The target was an RNA polymerase sigma-70 ECF-like HTH domain-containing protein from Pseudomonadota.

Target sequence: MSEVTKLLERARQGDASAWNQVVALIYDDLKRIARSVLAGQSSATFNPTALVHDCYLRLARAGAEGVHDRAHFMALAARAMRQLLLNHARDRVAQKRGGGAVMTTLSDDERSADLEAEHLISISTALERLEQEQPRWVQVIECRVFAGMSEQETADALATPLRTVQRQYADARVALARIMQSTSSPA

Starting minibinder sequence: MSREFMIEFFIHTLFDVLELRRSGEIDEEAFRRDTAKVVKSLREALQHPTPEIEELMKRLLTADPEEFQKVLPKLKAAVLEFLAEENR

The two are predicted to dock like this:
Amino acid sequence: MSEVTKLLERARQGDASAWNQVVALIYDDLKRIARSVLAGQSSATFNPTALVHDCYLRLARAGAEGVHDRAHFMALAARAMRQLLLNHARDRVAQKRGGGAVMTTLSDDERSADLEAEHLISISTALERLEQEQPRWVQVIECRVFAGMSEQETADALATPLRTVQRQYADARVALARIMQSTSSPA
Amino acid sequence: MSREFMIEFFIHTLFDVLELRRSGEIDEEAFRRDTAKVVKSLREALQHPTPEIEELMKRLLTADPEEFQKVLPKLKAAVLEFLAEENR
């Protein structure tokens, strides 16, 4: 049994310190996912704490019961964070193109952030294309790559046999790479 | 997800916002913006905060990092006491 599951049982039985420990564990998991999704971006706008907060609010407003099944919650969080970051990257790109920016010399950090935003949009667009035909494969990618979950954790979270997850992950990686190669040209 | 879990999560987030500000990962503007967002979420989850809790949250909205570090543990304690009273 996971440590989170055992702590939740203790918390429901009235162990007040167990609640604090559950929060700390889940928060650490969400911060780890956020840093993975940010892929080393360092900007005040893309900070892990803000992403974790917005992700949590989105999941809470959607009515997801967050802690009863840790693996499923982590899968949902990875998907939500990817979509929040994509929306933010699209807003950044739209502001640069349509915001009437004065032509100035951009810093290396600003230029790098713009390139990372375009790359993130390319990756997420490829995932959206793959999802149209293979939604389960995209779920596996989100668990394995963005949430950093093991094959077994992914199998548990998606209620899917381990061998099937392994095959879907391999197929998804090939398909994603093919889609990204065909779409890496400027649109 | 229980209201108590949500409230503990938001308090934890405020400690993390402070840590990011003290480490220099976020500037003053981001610190104030992120604090305001989390305080708003916390207030909504509390529904009927006591006057003491409201005052502590108000102080956080304008606190520099040193004051923030002094106020936040008091807020956490007041919130935990508030929740214990509601469960009677």

All structures and binding outcomes described here were predicted by computation, and none was measured.

Trial 1 paired two mutations, F5I+S41T. In the binder's first helix, Phe5 lay against target residues Trp19, Val22, Val23, Ile26 and Tyr56, while Ser41 in its second helix hydrogen-bonded to the target's His53. The variant ranked lower than the starting design. The model could not place it reliably, so its contacts were unknown. Isoleucine may have filled the hydrophobic patch less well than a ring, but the two mutations could not be judged separately.

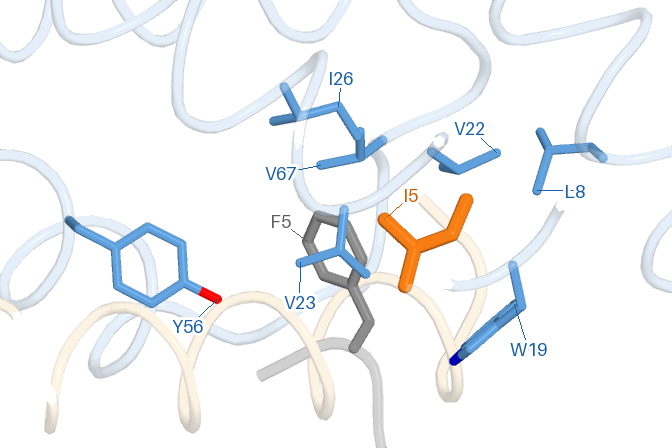
F5I is shown among target residues including Trp19, Val23 and Tyr56, with the old side chain gray, the new one orange and the target's residues blue. Throughout, dashed lines are the polar contacts of just the one model drawn; a bond that most other predictions lack is treated as absent in the text.

Trial 2 made V38L in the binder's second helix, where valine rested on the target's His53. Computed binding went down. No dependable structure of the complex emerged, though the longer leucine may have crowded the histidine.

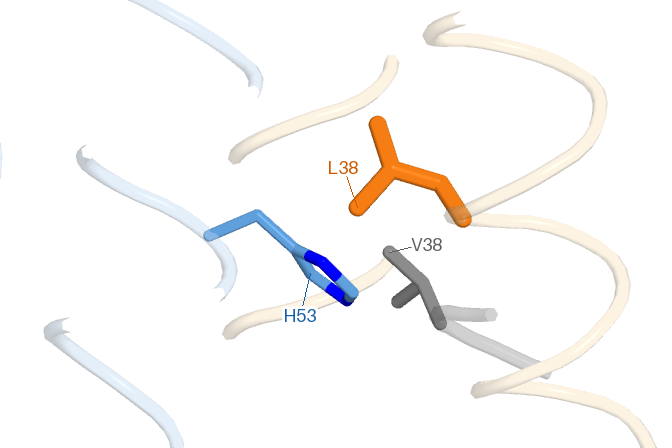
V38L is shown beside the target's His53.

Trial 3 tested F9W+V17T, both in the first helix. The binder's Phe9 sat among target residues Tyr27, Leu30, Val52 and Tyr56, and its Val17 only grazed the target's Thr49. The pair was predicted to weaken binding and left the binder's position uncertain. Either the bulkier ring or the added hydroxyl could have been responsible.

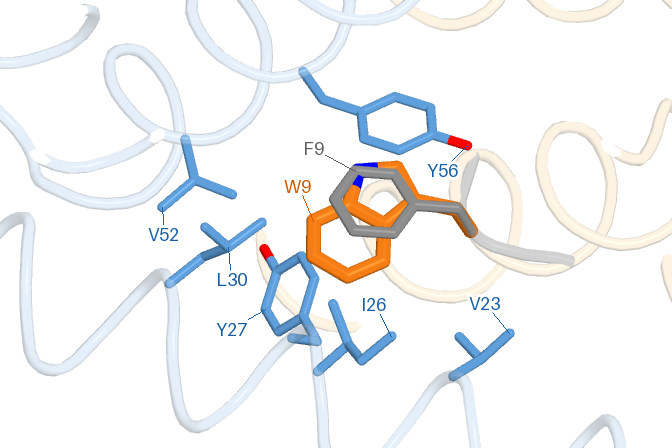
F9W is laid onto the earlier design's pose, near target residues Tyr27, Leu30, Val52 and Tyr56.

In trial 4, F10L replaced a first-helix ring that touched the target's His53, Tyr56 and Leu57. This variant was less likely to bind than the starting design, by the model, and had no well-defined placement. Because leucine is also hydrophobic, the loss suggested that the size or flat face of the ring mattered here.

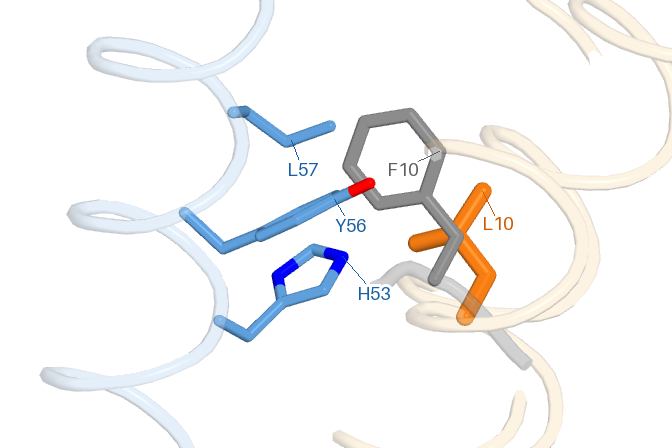
F10L is shown with target residues His53, Tyr56 and Leu57.

Trial 5 introduced E19R+L80E, in the binder's first and fourth helices. Neither original residue kept up a contact with the target. The variant ranked higher and became the best design so far, so both mutations were carried forward. Binder Arg19 lay near the target's Lys31 and Arg35, which share its positive charge, and binder Glu80 just brushed the target's Asn20. Elsewhere, the binder's Met6 and Phe9 gained contacts with target Ala60 and Ile26, respectively, while its Glu8 eased away from target Val23. These contacts did not readily explain the gain, since like charges usually repel, and neither mutation could be credited alone.

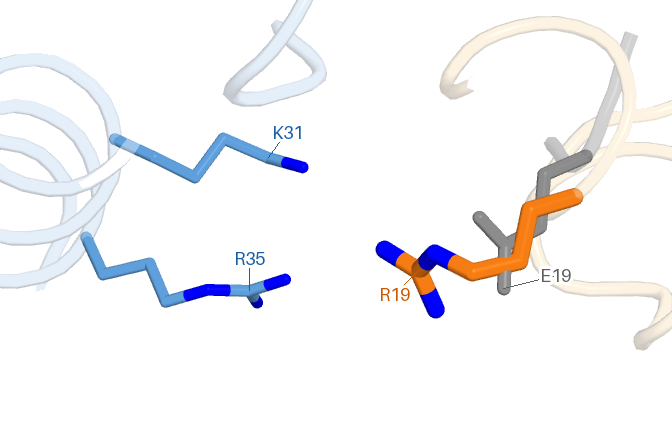
E19R is shown near the target's Lys31 and Arg35.

Trial 6 made F10N, at the binder ring that had lain against target His53, Tyr56 and Leu57. Computed binding fell sharply from that of the best design so far, and the model gave no trustworthy arrangement of the two proteins. Asparagine is small and polar, so this result, like that of leucine, pointed to a need for a broad nonpolar surface.

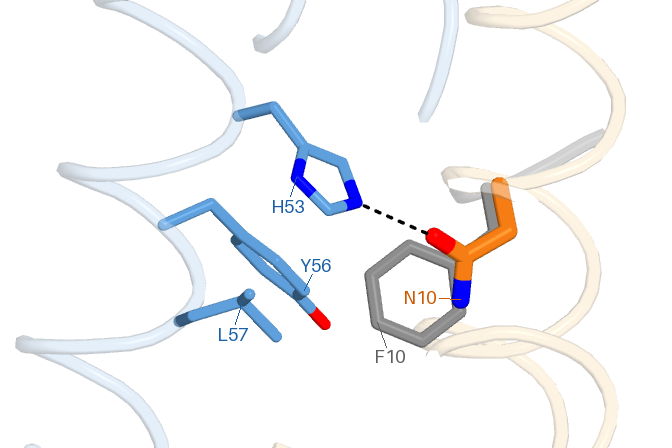
F10N is shown with target residues His53, Tyr56 and Leu57.

Trial 7 tested V17N, at the first-helix valine that had lightly touched the target's Thr49. It was predicted to destabilize the complex greatly. The new contacts could not be established, and the faint original one hardly explained so large an effect. Valine may have supported the binder's own helix packing, a role that would suit neither asparagine nor the threonine tried earlier.

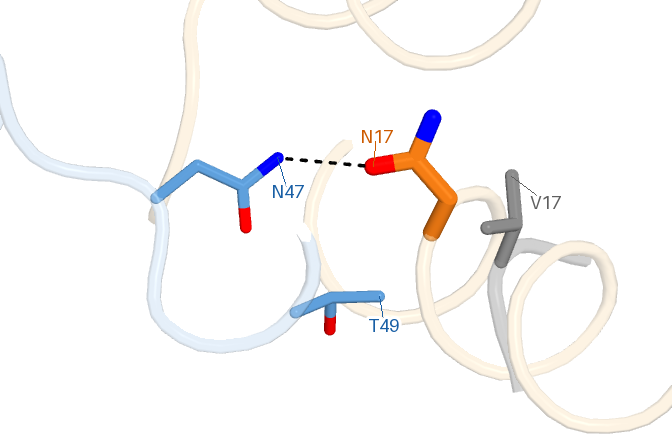
V17N is shown near the target's Asn47 and Thr49.

In trial 8, V38K changed the binder valine next to the target's His53. The variant ranked far lower, with no reliable bound structure. A long, charged side chain probably fitted poorly where a compact hydrophobic one had been. Together with the leucine result, this suggested that space at the position was limited.

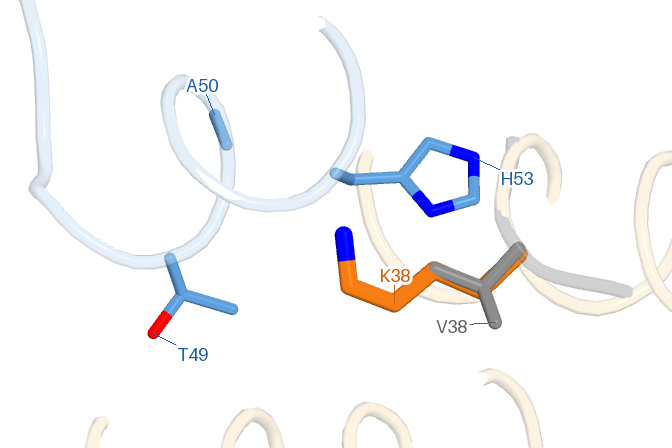
V38K is laid onto the earlier design's pose, beside target residues Thr49, Ala50 and His53.

Trial 9 made D34T in the second helix, where the binder's aspartate hydrogen-bonded to Asn47 in a target loop. Computed binding went up by a large margin, and D34T joined E19R+L80E in the best design so far. Threonine kept the hydrogen bond and also rested against the target's Ala50. Its methyl group probably supplied nonpolar contact that aspartate could not, and a neutral hydroxyl is generally easier to bury than a carboxylate.

Other contacts shifted as well. The binder's Val17 and Ser41 settled against target Thr49 and His53, respectively, and its Glu25 formed a salt bridge with target Arg35. Binder Lys37 lost its contact with target His53.

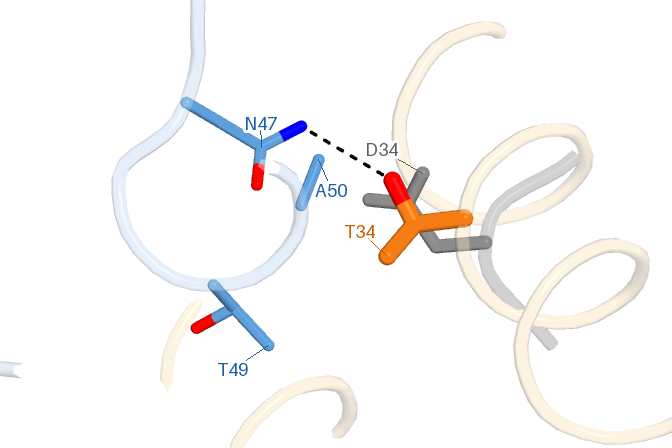
D34T is shown with target residues Asn47, Thr49 and Ala50.

Trial 10 tested D16G in the first helix. The binder's Asp16 lay against the target's Tyr27, hydrogen-bonded to that residue and to target Thr49, and formed a salt bridge with target Lys31. By the model, the variant was far less likely to bind, and its position on the target was unresolved. Glycine has no side chain to make these interactions, and its flexibility may also have loosened the helix.

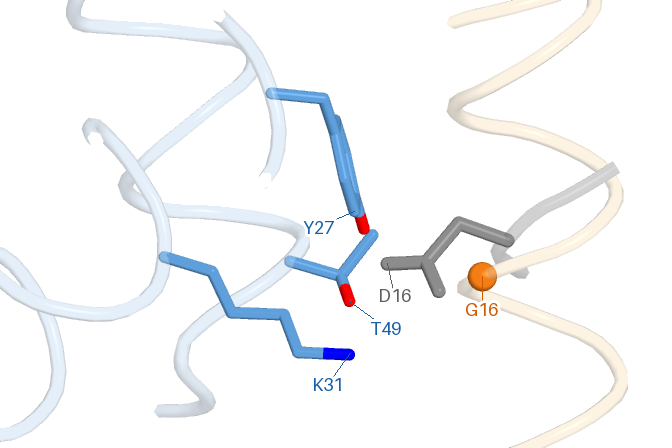
D16G is shown with the target's Tyr27, Lys31 and Thr49.

Trial 11 made A36S, at a second-helix alanine with no lasting target contact. Computed binding was essentially unchanged, and the mutation was not kept. Serine made no consistent contact either, which probably explained why its hydroxyl mattered so little.

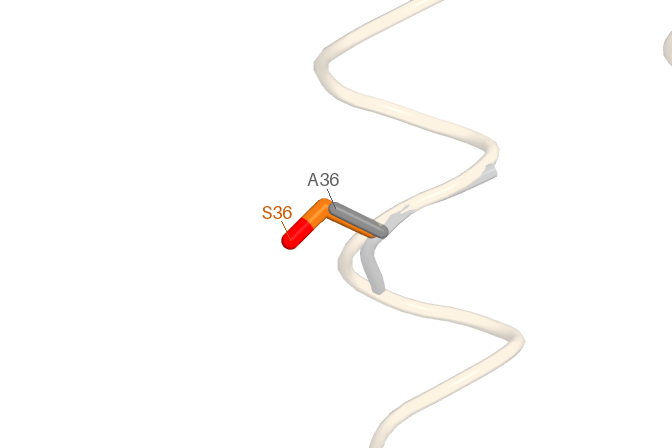
A36S is shown with no target residue close enough to be drawn.

In trial 12, F5W replaced the binder ring surrounded by target residues Trp19, Val22, Val23, Ile26, Tyr56 and Val67. The mutation was predicted to weaken binding substantially. Tryptophan kept most of those neighbors and added a hydrogen bond to target Tyr56, but lost target Val23, which the binder's Glu8 now touched. Binder Ser41 also stopped packing against target His53. The larger ring may have shifted the binder at a cost that the hydrogen bond could not repay.

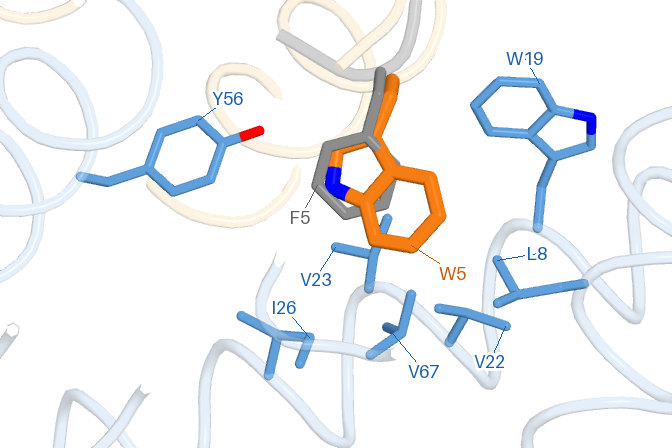
F5W is shown among target residues including Trp19, Val23, Tyr56 and Val67.

Trial 13 tested T13M, at a first-helix threonine that leaned on the target's Tyr27. It ranked far below the best design so far. Methionine retained that contact and reached the target's Val52, His53 and Tyr56 as well, so the contacts alone did not explain the drop. One possibility was crowding, since the binder's Phe9 and Phe10 already covered those residues.

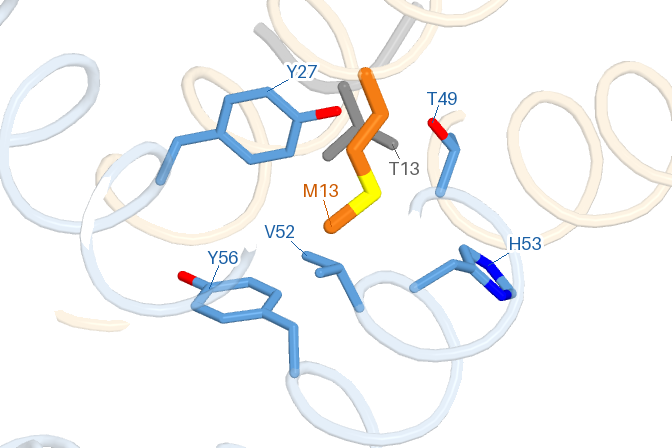
T13M is shown with target residues Tyr27, Val52, His53 and Tyr56.

Trial 14 combined E8M+F10T in the first helix. The binder's Glu8 skimmed target Trp19, Asn20 and Val23, while its Phe10 pressed against target His53 and Tyr56. Computed binding dropped steeply. Met8 made only glancing contact with target Asn20 and Val23, and Thr10 had no stable partner on the target. The binder's Val17 and Ser41 lost their packing against target Thr49 and His53, although its Lys37 regained contact with the histidine. Loss of the ring was the likelier cause, given the earlier Phe10 variants, but E8M was never tested alone.

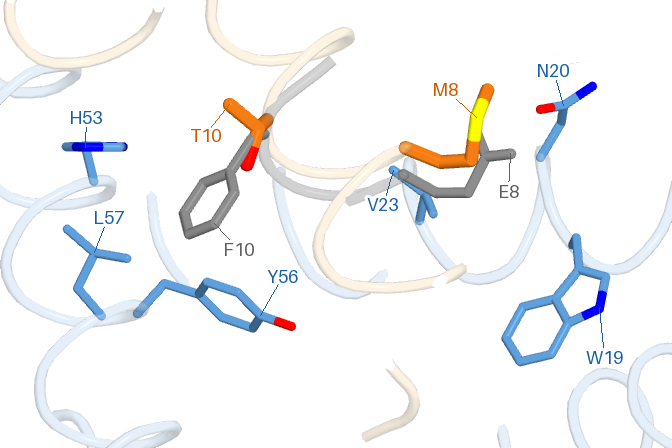
E8M+F10T is shown with target residues Trp19, Asn20, Val23, His53, Tyr56 and Leu57.

Trial 15 made F9L, where the binder's phenylalanine touched the target's Val23, Ile26, Tyr27, Leu30, Val52 and Tyr56. A large destabilization of the complex was predicted, and the model settled on no clear binding mode. Leucine probably could not span this hydrophobic pocket or meet its tyrosines as an aromatic ring did.

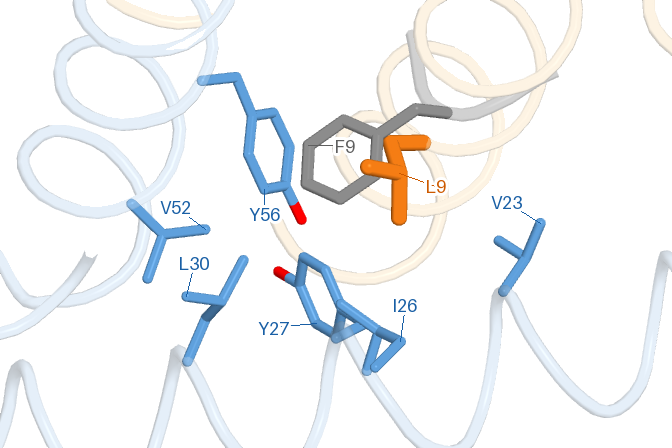
F9L is shown among target residues Val23, Ile26, Tyr27, Leu30, Val52 and Tyr56.

Trial 16 tested F9W+V38I, changing the binder ring in that same pocket and the binder valine against target His53. The variant ranked far lower. Both new side chains kept their predecessors' partners, but packing was lost elsewhere: the binder's Met1, Phe5 and Ser41 drew back from the target's Phe73, Ile26 and His53, respectively. Extra bulk may have kept the helices from seating fully. That reading agreed with earlier enlargements at both positions, though it did not show which mutation mattered more.

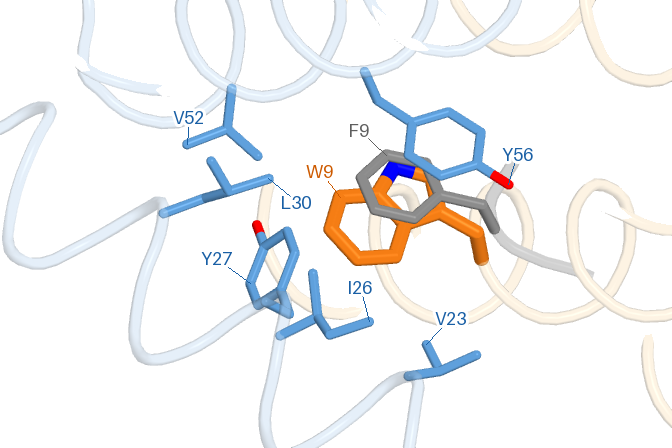
F9W is shown among target residues Val23, Ile26, Tyr27, Leu30, Val52 and Tyr56.

In trial 17, E8Y replaced the first-helix glutamate that made only light contact with the target's Trp19, Asn20 and Val23. The mutation was predicted to strengthen binding and was kept. Tyrosine lay against target Ala16, Trp19 and Asn20, while the binder's Met1 gained contact with target Val67 and its Leu20 with target Asn47. The ring probably extended the interface by covering a surface that the flexible, charged glutamate had left largely unused.

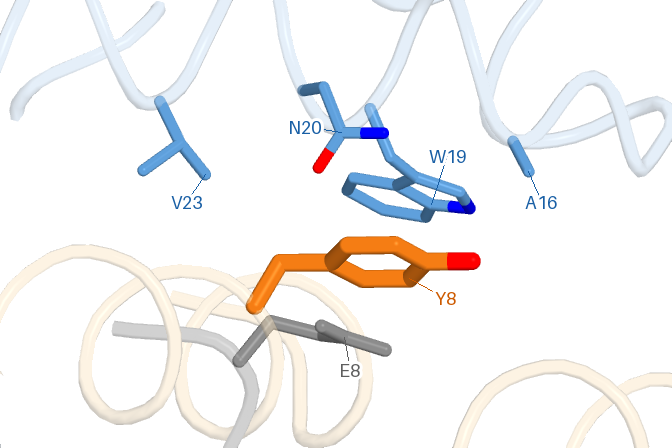
E8Y is shown with target residues Ala16, Trp19, Asn20 and Val23.

The best design overall carried E8Y+E19R+D34T+L80E. It ranked far higher than the starting design, and its interface was predicted with confidence.

Final sequence: MSREFMIYFFIHTLFDVLRLRRSGEIDEEAFRRTTAKVVKSLREALQHPTPEIEELMKRLLTADPEEFQKVLPKLKAAVEEFLAEENR

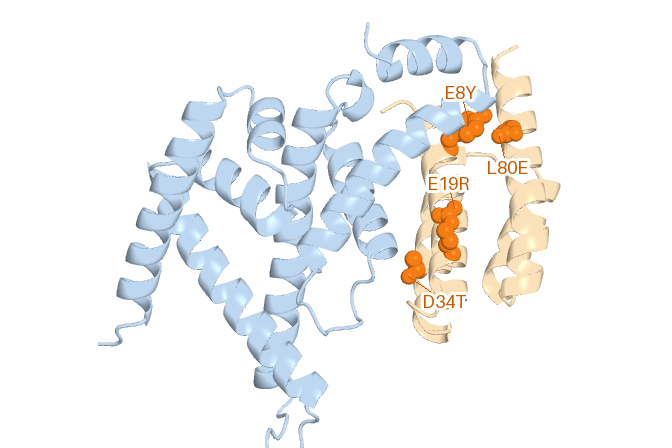
The whole final complex is shown with the target pale blue, the binder pale orange and the side chains that differ from the start as orange spheres.

The predictions favored a binder whose first helix presented Phe5, Phe9 and Phe10 to the largely hydrophobic target surface around Val23, Tyr27, Val52, His53 and Tyr56. Every variant that replaced one of these rings ranked lower, whether the substitute was smaller or larger, although some carried a second mutation. Added aromatic bulk was favored at binder position 8, where tyrosine met the target's Trp19.

Beside this patch, the model favored the binder's Asp16, which linked target Tyr27, Lys31 and Thr49, and its Thr34, which combined a hydrogen bond to target Asn47 with packing against target Ala50. The final model also had binder Ser41 hydrogen-bonded to target His53, and salt bridges from binder Glu25 and Lys37 to target Arg35 and Asp54, but none of these was tested in isolation. E19R+L80E was favored only as a pair, for unclear reasons.

At binder positions 13, 17 and 38, the predictions preferred the compact threonine, valine and valine already present. They argued against lengthening Thr13 or Val38, making Val17 polar, removing the Asp16 side chain, or resizing the central phenylalanines.